User: The target is a putative cystathionine beta-synthase from Oceanospirillaceae.

Target sequence: MLRSVKAQDYMATKLVTFHPETDLFDAISALREYKLSAFPVIDAEGGLVGILSEVDCLRAILSQTYHEEEMGSGGHVSDYMSTQVDTVPHDADIIAVSDIFIAKGRRCLPVVKSGKLVGMISRSDVLRAVEDFAKDG

Starting binder: DLRILRARKIAQSDDDDGVANMEIEIEFLDDGRRRRVRARATRSRSGLLATILDLDDGSVRILSFAELRRSAEAGRSRMYEAVFEAFERLRQ

Modelled complex:
């Protein structure tokens, strides 16, 4: 039953994404505007190249504060994003997705299809899937 | 082949600064499929920022205008080609 449910069936698809060469302070403003704790970073072809979290932004602000005379030219999303991004295939079943969340301790994971970002899936999305299909047990 | 079917300004700043603070709506063909986006160019602390809303799926892409231009000129994205070309057409 749950093994027929795929990541793509429950993932969020209305994503906010940035590109690597976007200014970090513009990215911080967008996190606040869209009320996001992290956002995927994509290239022009829609390929996932990283993820930038609130923690990454805080690290960047702290670094720039310590080196305040060099602020300006080094503050791109790509300078501070995580490039080792745990992902989920779009057609992974919910059991497989659950294993990844348990193993990695992530709150949410990018969902990819053929190397392109197609969504984001959270632990809450997985629990919703479990709830929906547990009723028909 | 990129083909823009419709592009129109839907907002512009009181400051007459070209594409800065301009919002446009674009309909274009992407491999025969009709696609719709709304794009806004705004002045930011680092220069010009493009925000692109895909009206079909609700996703948002946020990038520097320099990256938009570079990606469009390299032919890496039909969406970015359409957005950049529309901004160029409508600022005149």
């Amino acid at each position: 039953m749950l093994r027929s449910v795929k990541a793509q069936d429950y993932m969020a698809t209305k994503l906010v994404t940035f590109h690597p060469e976007t200014d970090l302070f513009d990215a911080i403003s967008a996190l606040r505007e869209y009320k996001l704790s992290a956002f995927p970073v994509i290239d022009a072809e829609g390929g996932l190249v990283g993820i930038l979290s609130e923690v990454d932004c805080l690290r960047a602000i702290l670094s720039q504060t310590y080196h305040e005379e060099e602020m300006g030219s080094g503050g791109h999303v790509s300078d501070y994003m995580s490039t080792q991004v745990d992902t989920v295939p779009h057609d992974a079943d919910i059991i497989a997705v659950s294993d990844i969340f348990i193993a990695k301790g992530r709150r949410c994971l990018p969902v990819v299809k053929s190397g392109k970002l197609v969504g984001m899936i959270s632990r809450s999305d997985v629990l919703r899937a479990v709830e929906d299909f547990a009723k028909d047990g | 082949d990129l083909r823009i079917l419709r592009a129109r300004k839907i907002a512009q700043s009181d400051d007459d600064d070209g594409v800065a603070n301009m919002e446009i709506e674009i309909e274009f063909l992407d491999d025969g499929r009709r696609r719709r986006v709304r794009a806004r160019a705004t002045r930011s602390r680092s220069g010009l920022l493009a925000t692109i809303l895909d009206l079909d799926d609700g996703s948002v892409r946020i990038l520097s205008f320099a990256e938009l231009r570079r990606s469009a000129e390299a032919g890496r994205s039909r969406m970015y080609e359409a957005v950049f070309e529309a901004f160029e057409r409508l600022r005149q």

Advisor: All structures and binding outcomes discussed here are computed predictions, not measurements.

User: The first trial gives the binder phenylalanine in place of Leu63, asparagine in place of Ser64 and leucine in place of Tyr80. What happens?

Advisor: It ranks far worse than the start, which remains the current lead. Originally, binder Leu63 and Tyr80 both rest against target His19, and Tyr80 also hydrogen-bonds to it and touches target Ala44. The variant has no reliable placement on the target. Leucine cannot supply the tyrosine's hydrogen bond, which may contribute.

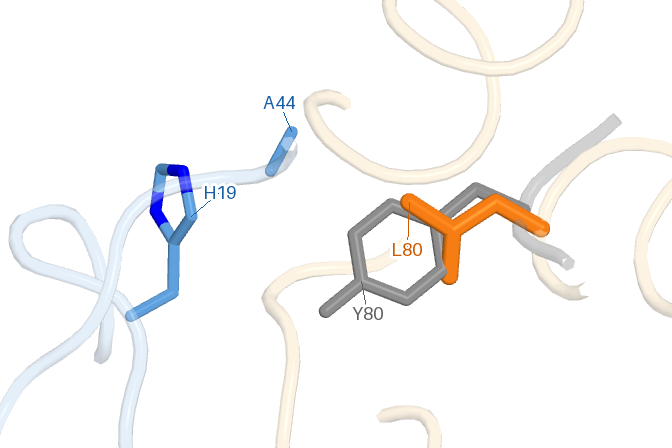
Leucine in place of Tyr80 near target His19 and Ala44, with the old side chain gray, the new one orange and target residues blue. Only one of the repeated predictions is pictured each time, with dashes for its possible hydrogen bonds; the text follows the consensus of the predictions, so the two can differ.

User: What about tryptophan in place of Gly58, leucine in place of Glu67 and lysine in place of Arg70?

Advisor: Predicted affinity is much lower. In the starting binder's first helix, Glu67 lies against target His19 and Arg70 forms a salt bridge with target Glu21. Lysine keeps the positive charge but has a shorter reach, and tryptophan adds bulk near target Lys14. Any of the swaps could matter, since the new complex is too uncertain to interpret.

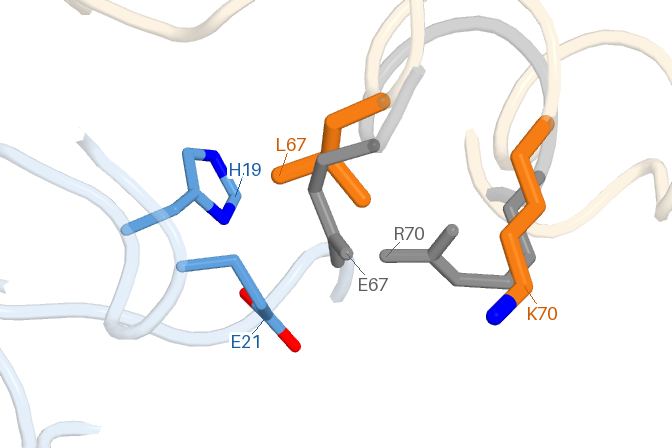
Leucine in place of Glu67 and lysine in place of Arg70, with target His19 and Glu21.

User: And alanine in place of Ile4, isoleucine in place of Val60 and alanine in place of Arg91?

Advisor: This ranks better and becomes the current lead. Like valine, binder Ile60 pairs its backbone with target Leu15 and Thr17 and nestles against target Val16 and Tyr34. Its extra carbon may fill that hydrophobic patch better, though the alanines, which have no stable target contact, could also contribute. Binder Glu67 gains contact with target Glu21.

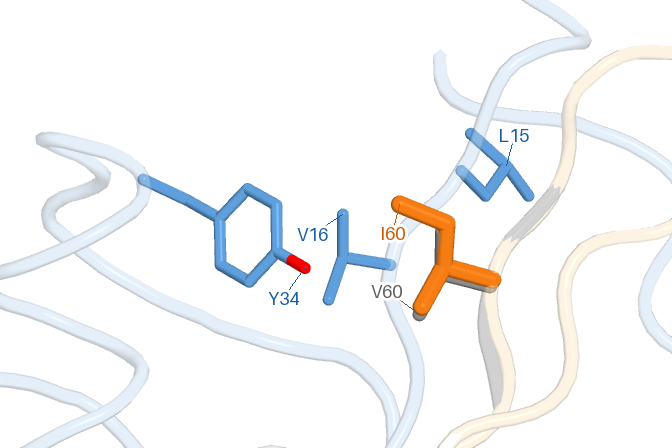
Isoleucine in place of Val60, with target Leu15, Val16 and Tyr34.

User: How do serine in place of Ala11, valine in place of Thr51 and leucine in place of Met79 fare?

Advisor: They come out ahead in the prediction and are carried forward. None of the new residues holds a target contact, so the effect is probably indirect. Binder Ser46 shifts its hydrogen bond from target Asp26 to Asp23, which binder Ser44 now touches. Binder Leu49 leaves target Asp26, and binder Ser59 gains a hydrogen bond to the backbone of target Leu15.

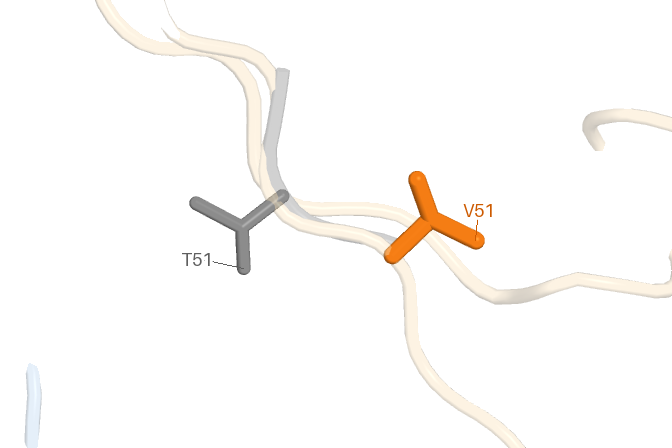
Valine in place of Thr51, with the old binder laid onto the new pose and no target residue close enough to draw.

User: What comes of serine in place of Arg61, tyrosine in place of Glu67 and asparagine in place of Arg70?

Advisor: The design ranks far worse than the current lead. The serine hydrogen-bonds to target Thr17 but gives up arginine's packing against target His19 and Ile42. The short, neutral asparagine loses the salt bridge to target Glu21, and binder Ile62 loses its backbone bond to target His19. A new bond from the tyrosine to the backbone of target Ala44 apparently cannot compensate.

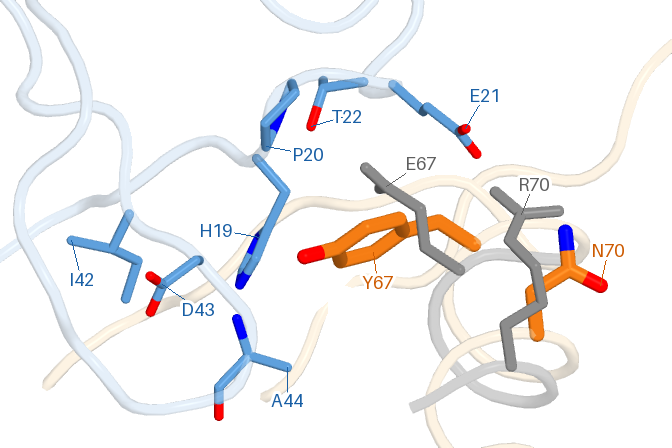
Tyrosine in place of Glu67 and asparagine in place of Arg70, with target His19, Glu21 and Ala44.

User: Suppose the binder has tyrosine in place of Ser59 and tryptophan in place of both Ile60 and Ile62?

Advisor: Predicted affinity drops sharply, and no dependable complex emerges. Both isoleucines belong to the binder strand that pairs with the target's, and binder Ile62 sits against target Phe18. Large rings may crowd this seam and keep the backbones apart.

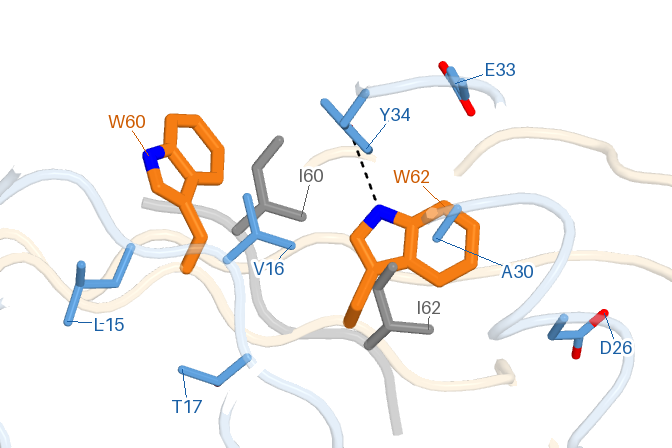
Tryptophan in place of Ile60 and Ile62, with target Val16, Thr17, Ala30 and Tyr34.

User: What about tyrosine in place of Ile60, asparagine in place of Ile62 and lysine in place of Ser64?

Advisor: That falls far behind in the prediction, with the binder's position unresolved. Binder Ser64 only grazes target Glu21, so the likelier cause is replacing the isoleucines that cover target Val16, Phe18 and Tyr34 with a bulky ring and a polar amide.

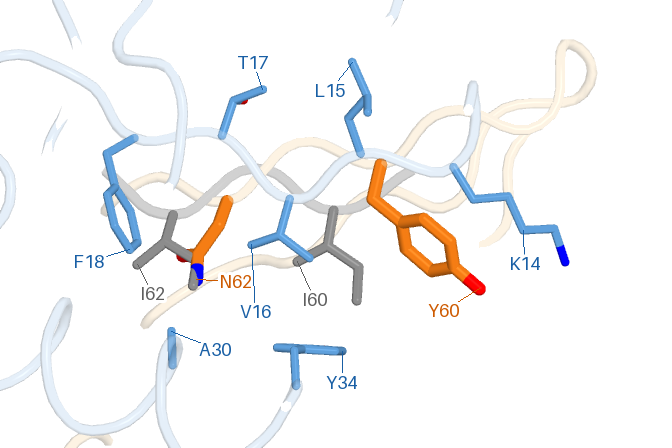
Tyrosine in place of Ile60 and asparagine in place of Ile62, with target Val16, Phe18 and Tyr34.

User: And isoleucine in place of Arg45 with aspartate in place of Glu67?

Advisor: The pair ranks worse. The isoleucine, in a binder loop, settles against target Phe25. Aspartate keeps its bond to the backbone of target Glu21 but no longer reaches target His19, suggesting that length matters here. Binder Arg61 and Ile62 also lose their hold on that histidine.

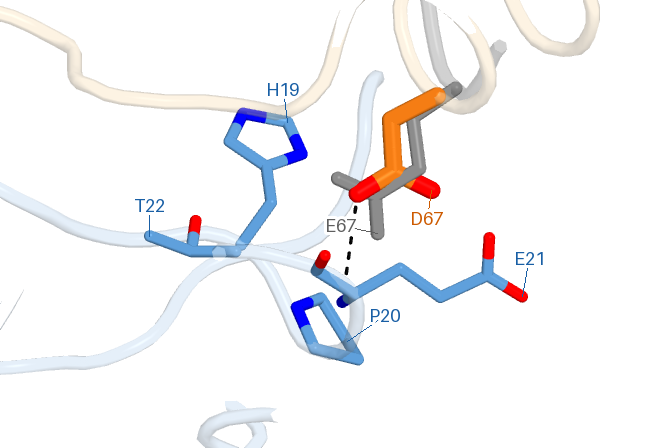
Aspartate in place of Glu67, with target His19 and Glu21.

User: How does a trial with glutamine in place of Arg45, valine in place of Ile62 and leucine in place of Glu67 go?

Advisor: It ranks far worse and yields no trustworthy arrangement. Valine suits a strand but offers target Phe18 less surface than isoleucine, while leucine removes the carboxylate that bonds to the backbone of target Glu21. Their effects cannot be separated here.

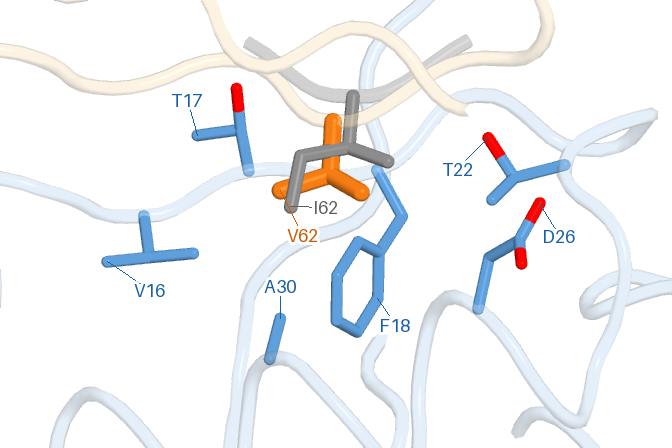
Valine in place of Ile62, with target Val16, Phe18 and Thr22.

User: What happens with aspartate in place of Ser59, glutamine in place of Ile62 and serine in place of Leu63?

Advisor: Predicted affinity is far lower, and the new contacts are uncertain. In the current lead, binder Ile62 and Leu63 cover target Phe18 and His19. Polar replacements plausibly weaken that packing and expose the paired backbones to water.

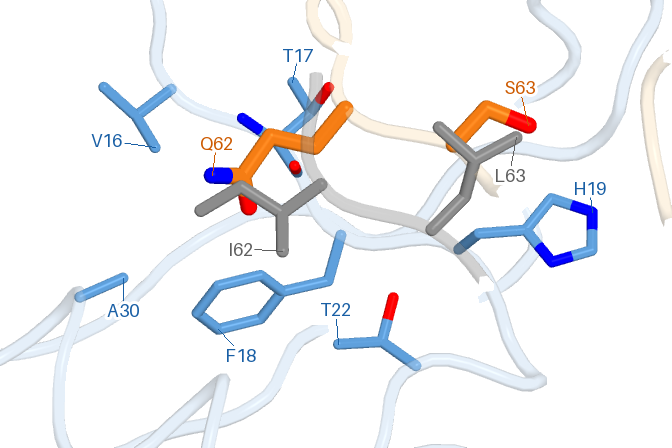
Glutamine in place of Ile62 and serine in place of Leu63, with target Phe18 and His19.

User: And glutamate in place of Ile62, methionine in place of Leu63 and tyrosine in place of Ser77?

Advisor: These come out far behind, with no convincing docking predicted. Glutamate would bring a charge beside hydrophobic target Phe18 and near acidic target Asp26, which is probably costly. Binder Ser77 only skims target Ala44, and the roles of the tyrosine and methionine are unclear.

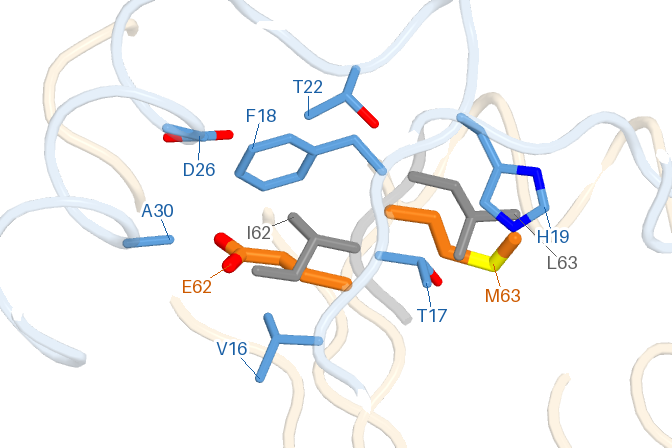
Glutamate in place of Ile62 and methionine in place of Leu63, with target Phe18, His19 and Asp26.

User: What about tyrosine in place of Gly58 and histidine in place of Arg70?

Advisor: The result ranks far worse. Tyrosine gains packing against target Lys14, but histidine, shorter and mostly neutral, loses the salt bridge to target Glu21. Binder Ser59 also loses its bond to target Leu15, and binder Ser46 switches back to target Asp26. The missing salt bridge and this rearrangement may both count.

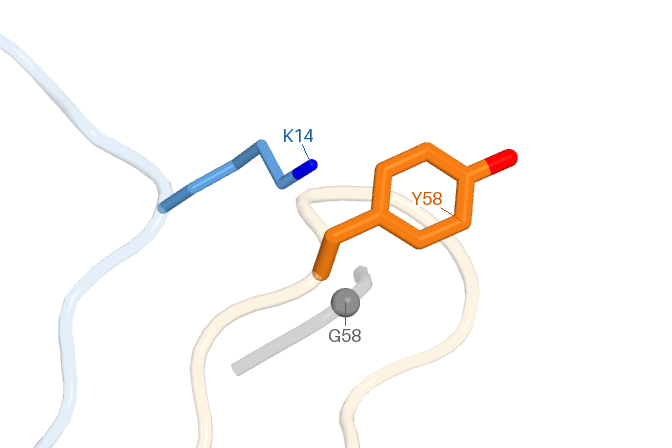
Tyrosine in place of Gly58, with target Lys14.

User: How about tyrosine in place of Arg45, glycine in place of Ala50 and alanine in place of Ile62?

Advisor: Predicted affinity falls steeply, and the binder cannot be placed with confidence. Alanine would probably leave a gap where isoleucine meets target Phe18. Binder Ala50 hardly reaches target Asp26, but a flexible glycine there could loosen its strand.

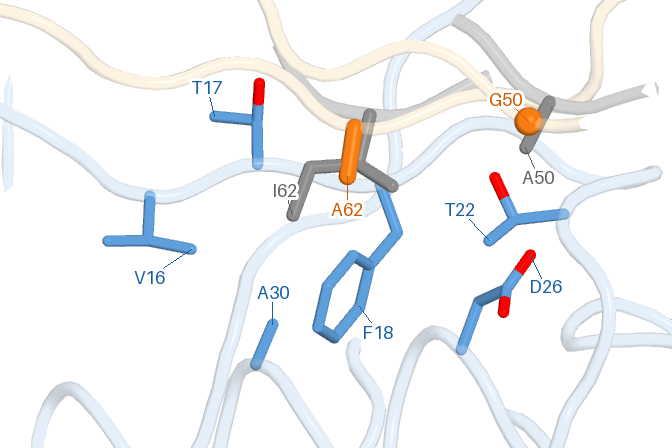
Alanine in place of Ile62 and glycine in place of Ala50, with target Phe18, Asp26 and Ala30.

User: What do proline in place of Leu2 and valine in place of Ile60 do?

Advisor: They rank worse. Valine preserves the backbone pairing and contact with target Val16 but loses target Tyr34, while binder Ser44 and Ser46 lose their bonds to target Asp26 and Asp23. This fits a preference for isoleucine, although valine does reach that tyrosine in the starting design, and the proline could act indirectly.

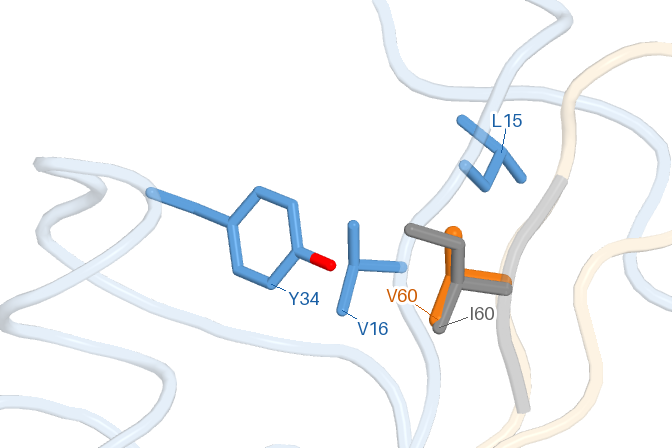
Valine in place of Ile60, with target Leu15, Val16 and Tyr34.

User: And aspartate in place of Glu67, methionine in place of Ser71 and tryptophan in place of Tyr80?

Advisor: The prediction puts this far behind, without a credible bound structure. Binder Glu67 and Tyr80 normally both press on target His19. Aspartate may fall short of it, while tryptophan lacks tyrosine's hydroxyl and, together with methionine, may crowd target Ala44.

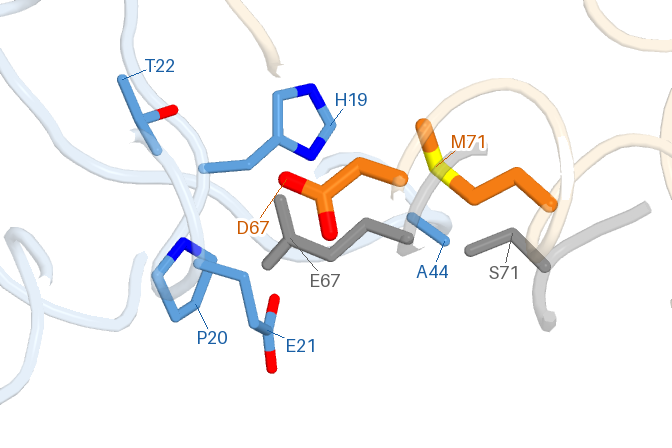
Aspartate in place of Glu67 and methionine in place of Ser71, with target His19, Glu21 and Ala44.

User: What about valine in place of Ile26 and glycine in place of Leu48?

Advisor: Predicted affinity is higher, making this the current lead. Both positions lie in binder strands and have no lasting target contact before or after, so the contacts do not explain the gain.

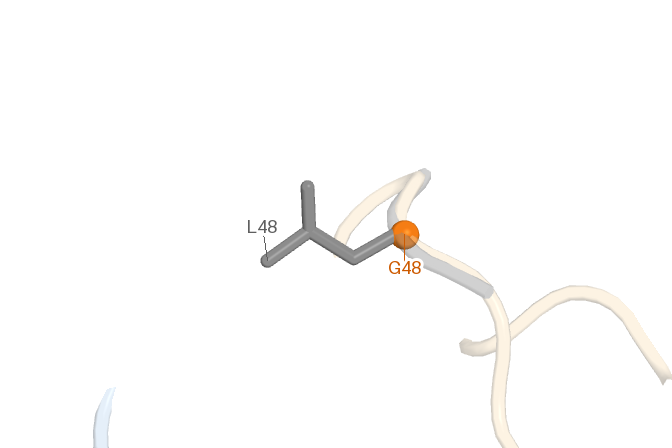
Glycine in place of Leu48, with no target residue close enough to draw.

User: And histidine in place of Ser46 with lysine in place of Glu67?

Advisor: This ranks far worse, with no reliable complex, so the current lead stands. Lysine might seem a natural partner for target Glu21, but binder Glu67 bonds to that residue's backbone despite the like charges, and a lysine side chain cannot accept a hydrogen bond. Histidine may also fit poorly where the small serine bonds to target Asp23.

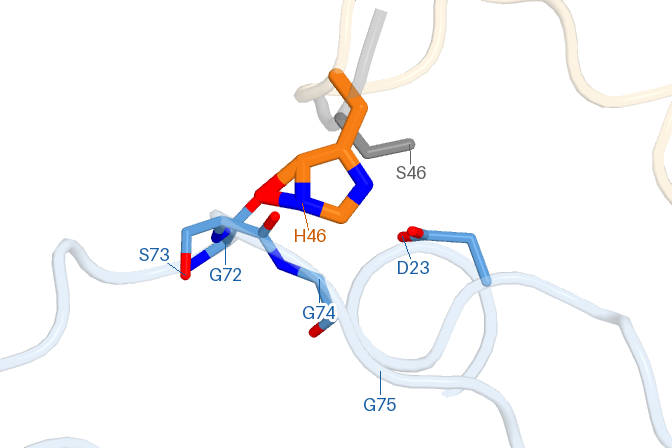
Histidine in place of Ser46, with target Asp23, Gly72 and Gly74.

User: Which design is best overall?

Advisor: The current lead, which ranks far better than the start and has a confidently predicted interface. It carries alanine in place of Ile4 and Arg91, serine in place of Ala11, valine in place of Ile26 and Thr51, glycine in place of Leu48, isoleucine in place of Val60 and leucine in place of Met79.

Final binder: DLRALRARKISQSDDDDGVANMEIEVEFLDDGRRRRVRARATRSRSGGLAVILDLDDGSIRILSFAELRRSAEAGRSRLYEAVFEAFERLAQ

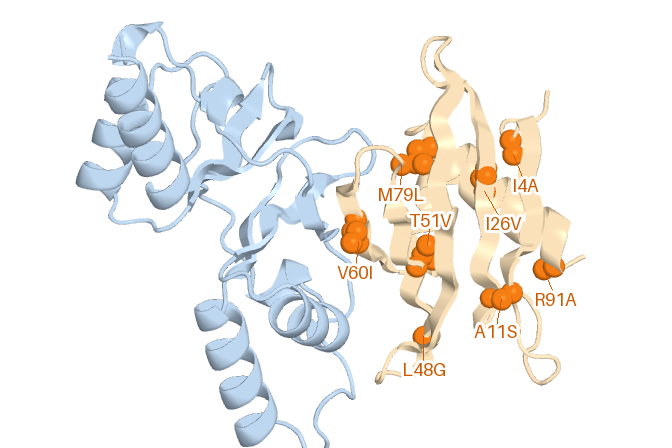
The whole final complex, with the target pale blue, the binder pale orange and side chains that differ from the start as orange spheres.

User: What does this target want from a binder?

Advisor: The predictions favor a binder strand paired with the backbone of target Leu15, Thr17 and His19, with medium-sized hydrophobic side chains: binder Ile60 against target Val16 and Tyr34, and binder Ile62 against target Phe18. Around target His19 they favor binder Arg61, Leu63, a full-length Glu67 and a hydrogen-bonding Tyr80. At the edges, binder Arg70 and Arg76 form salt bridges with target Glu21 and Glu45, and the binder's small, polar Ser44 and Ser46 meet target Asp26 and Asp23.

Because the swaps come in groups, each preference is an inference. The predictions argue against large rings at binder positions 58, 60 and 62, smaller or polar residues at 62, and replacing binder Glu67, Arg70 or Tyr80. They favor preserving that core and exploring positions outside the interface.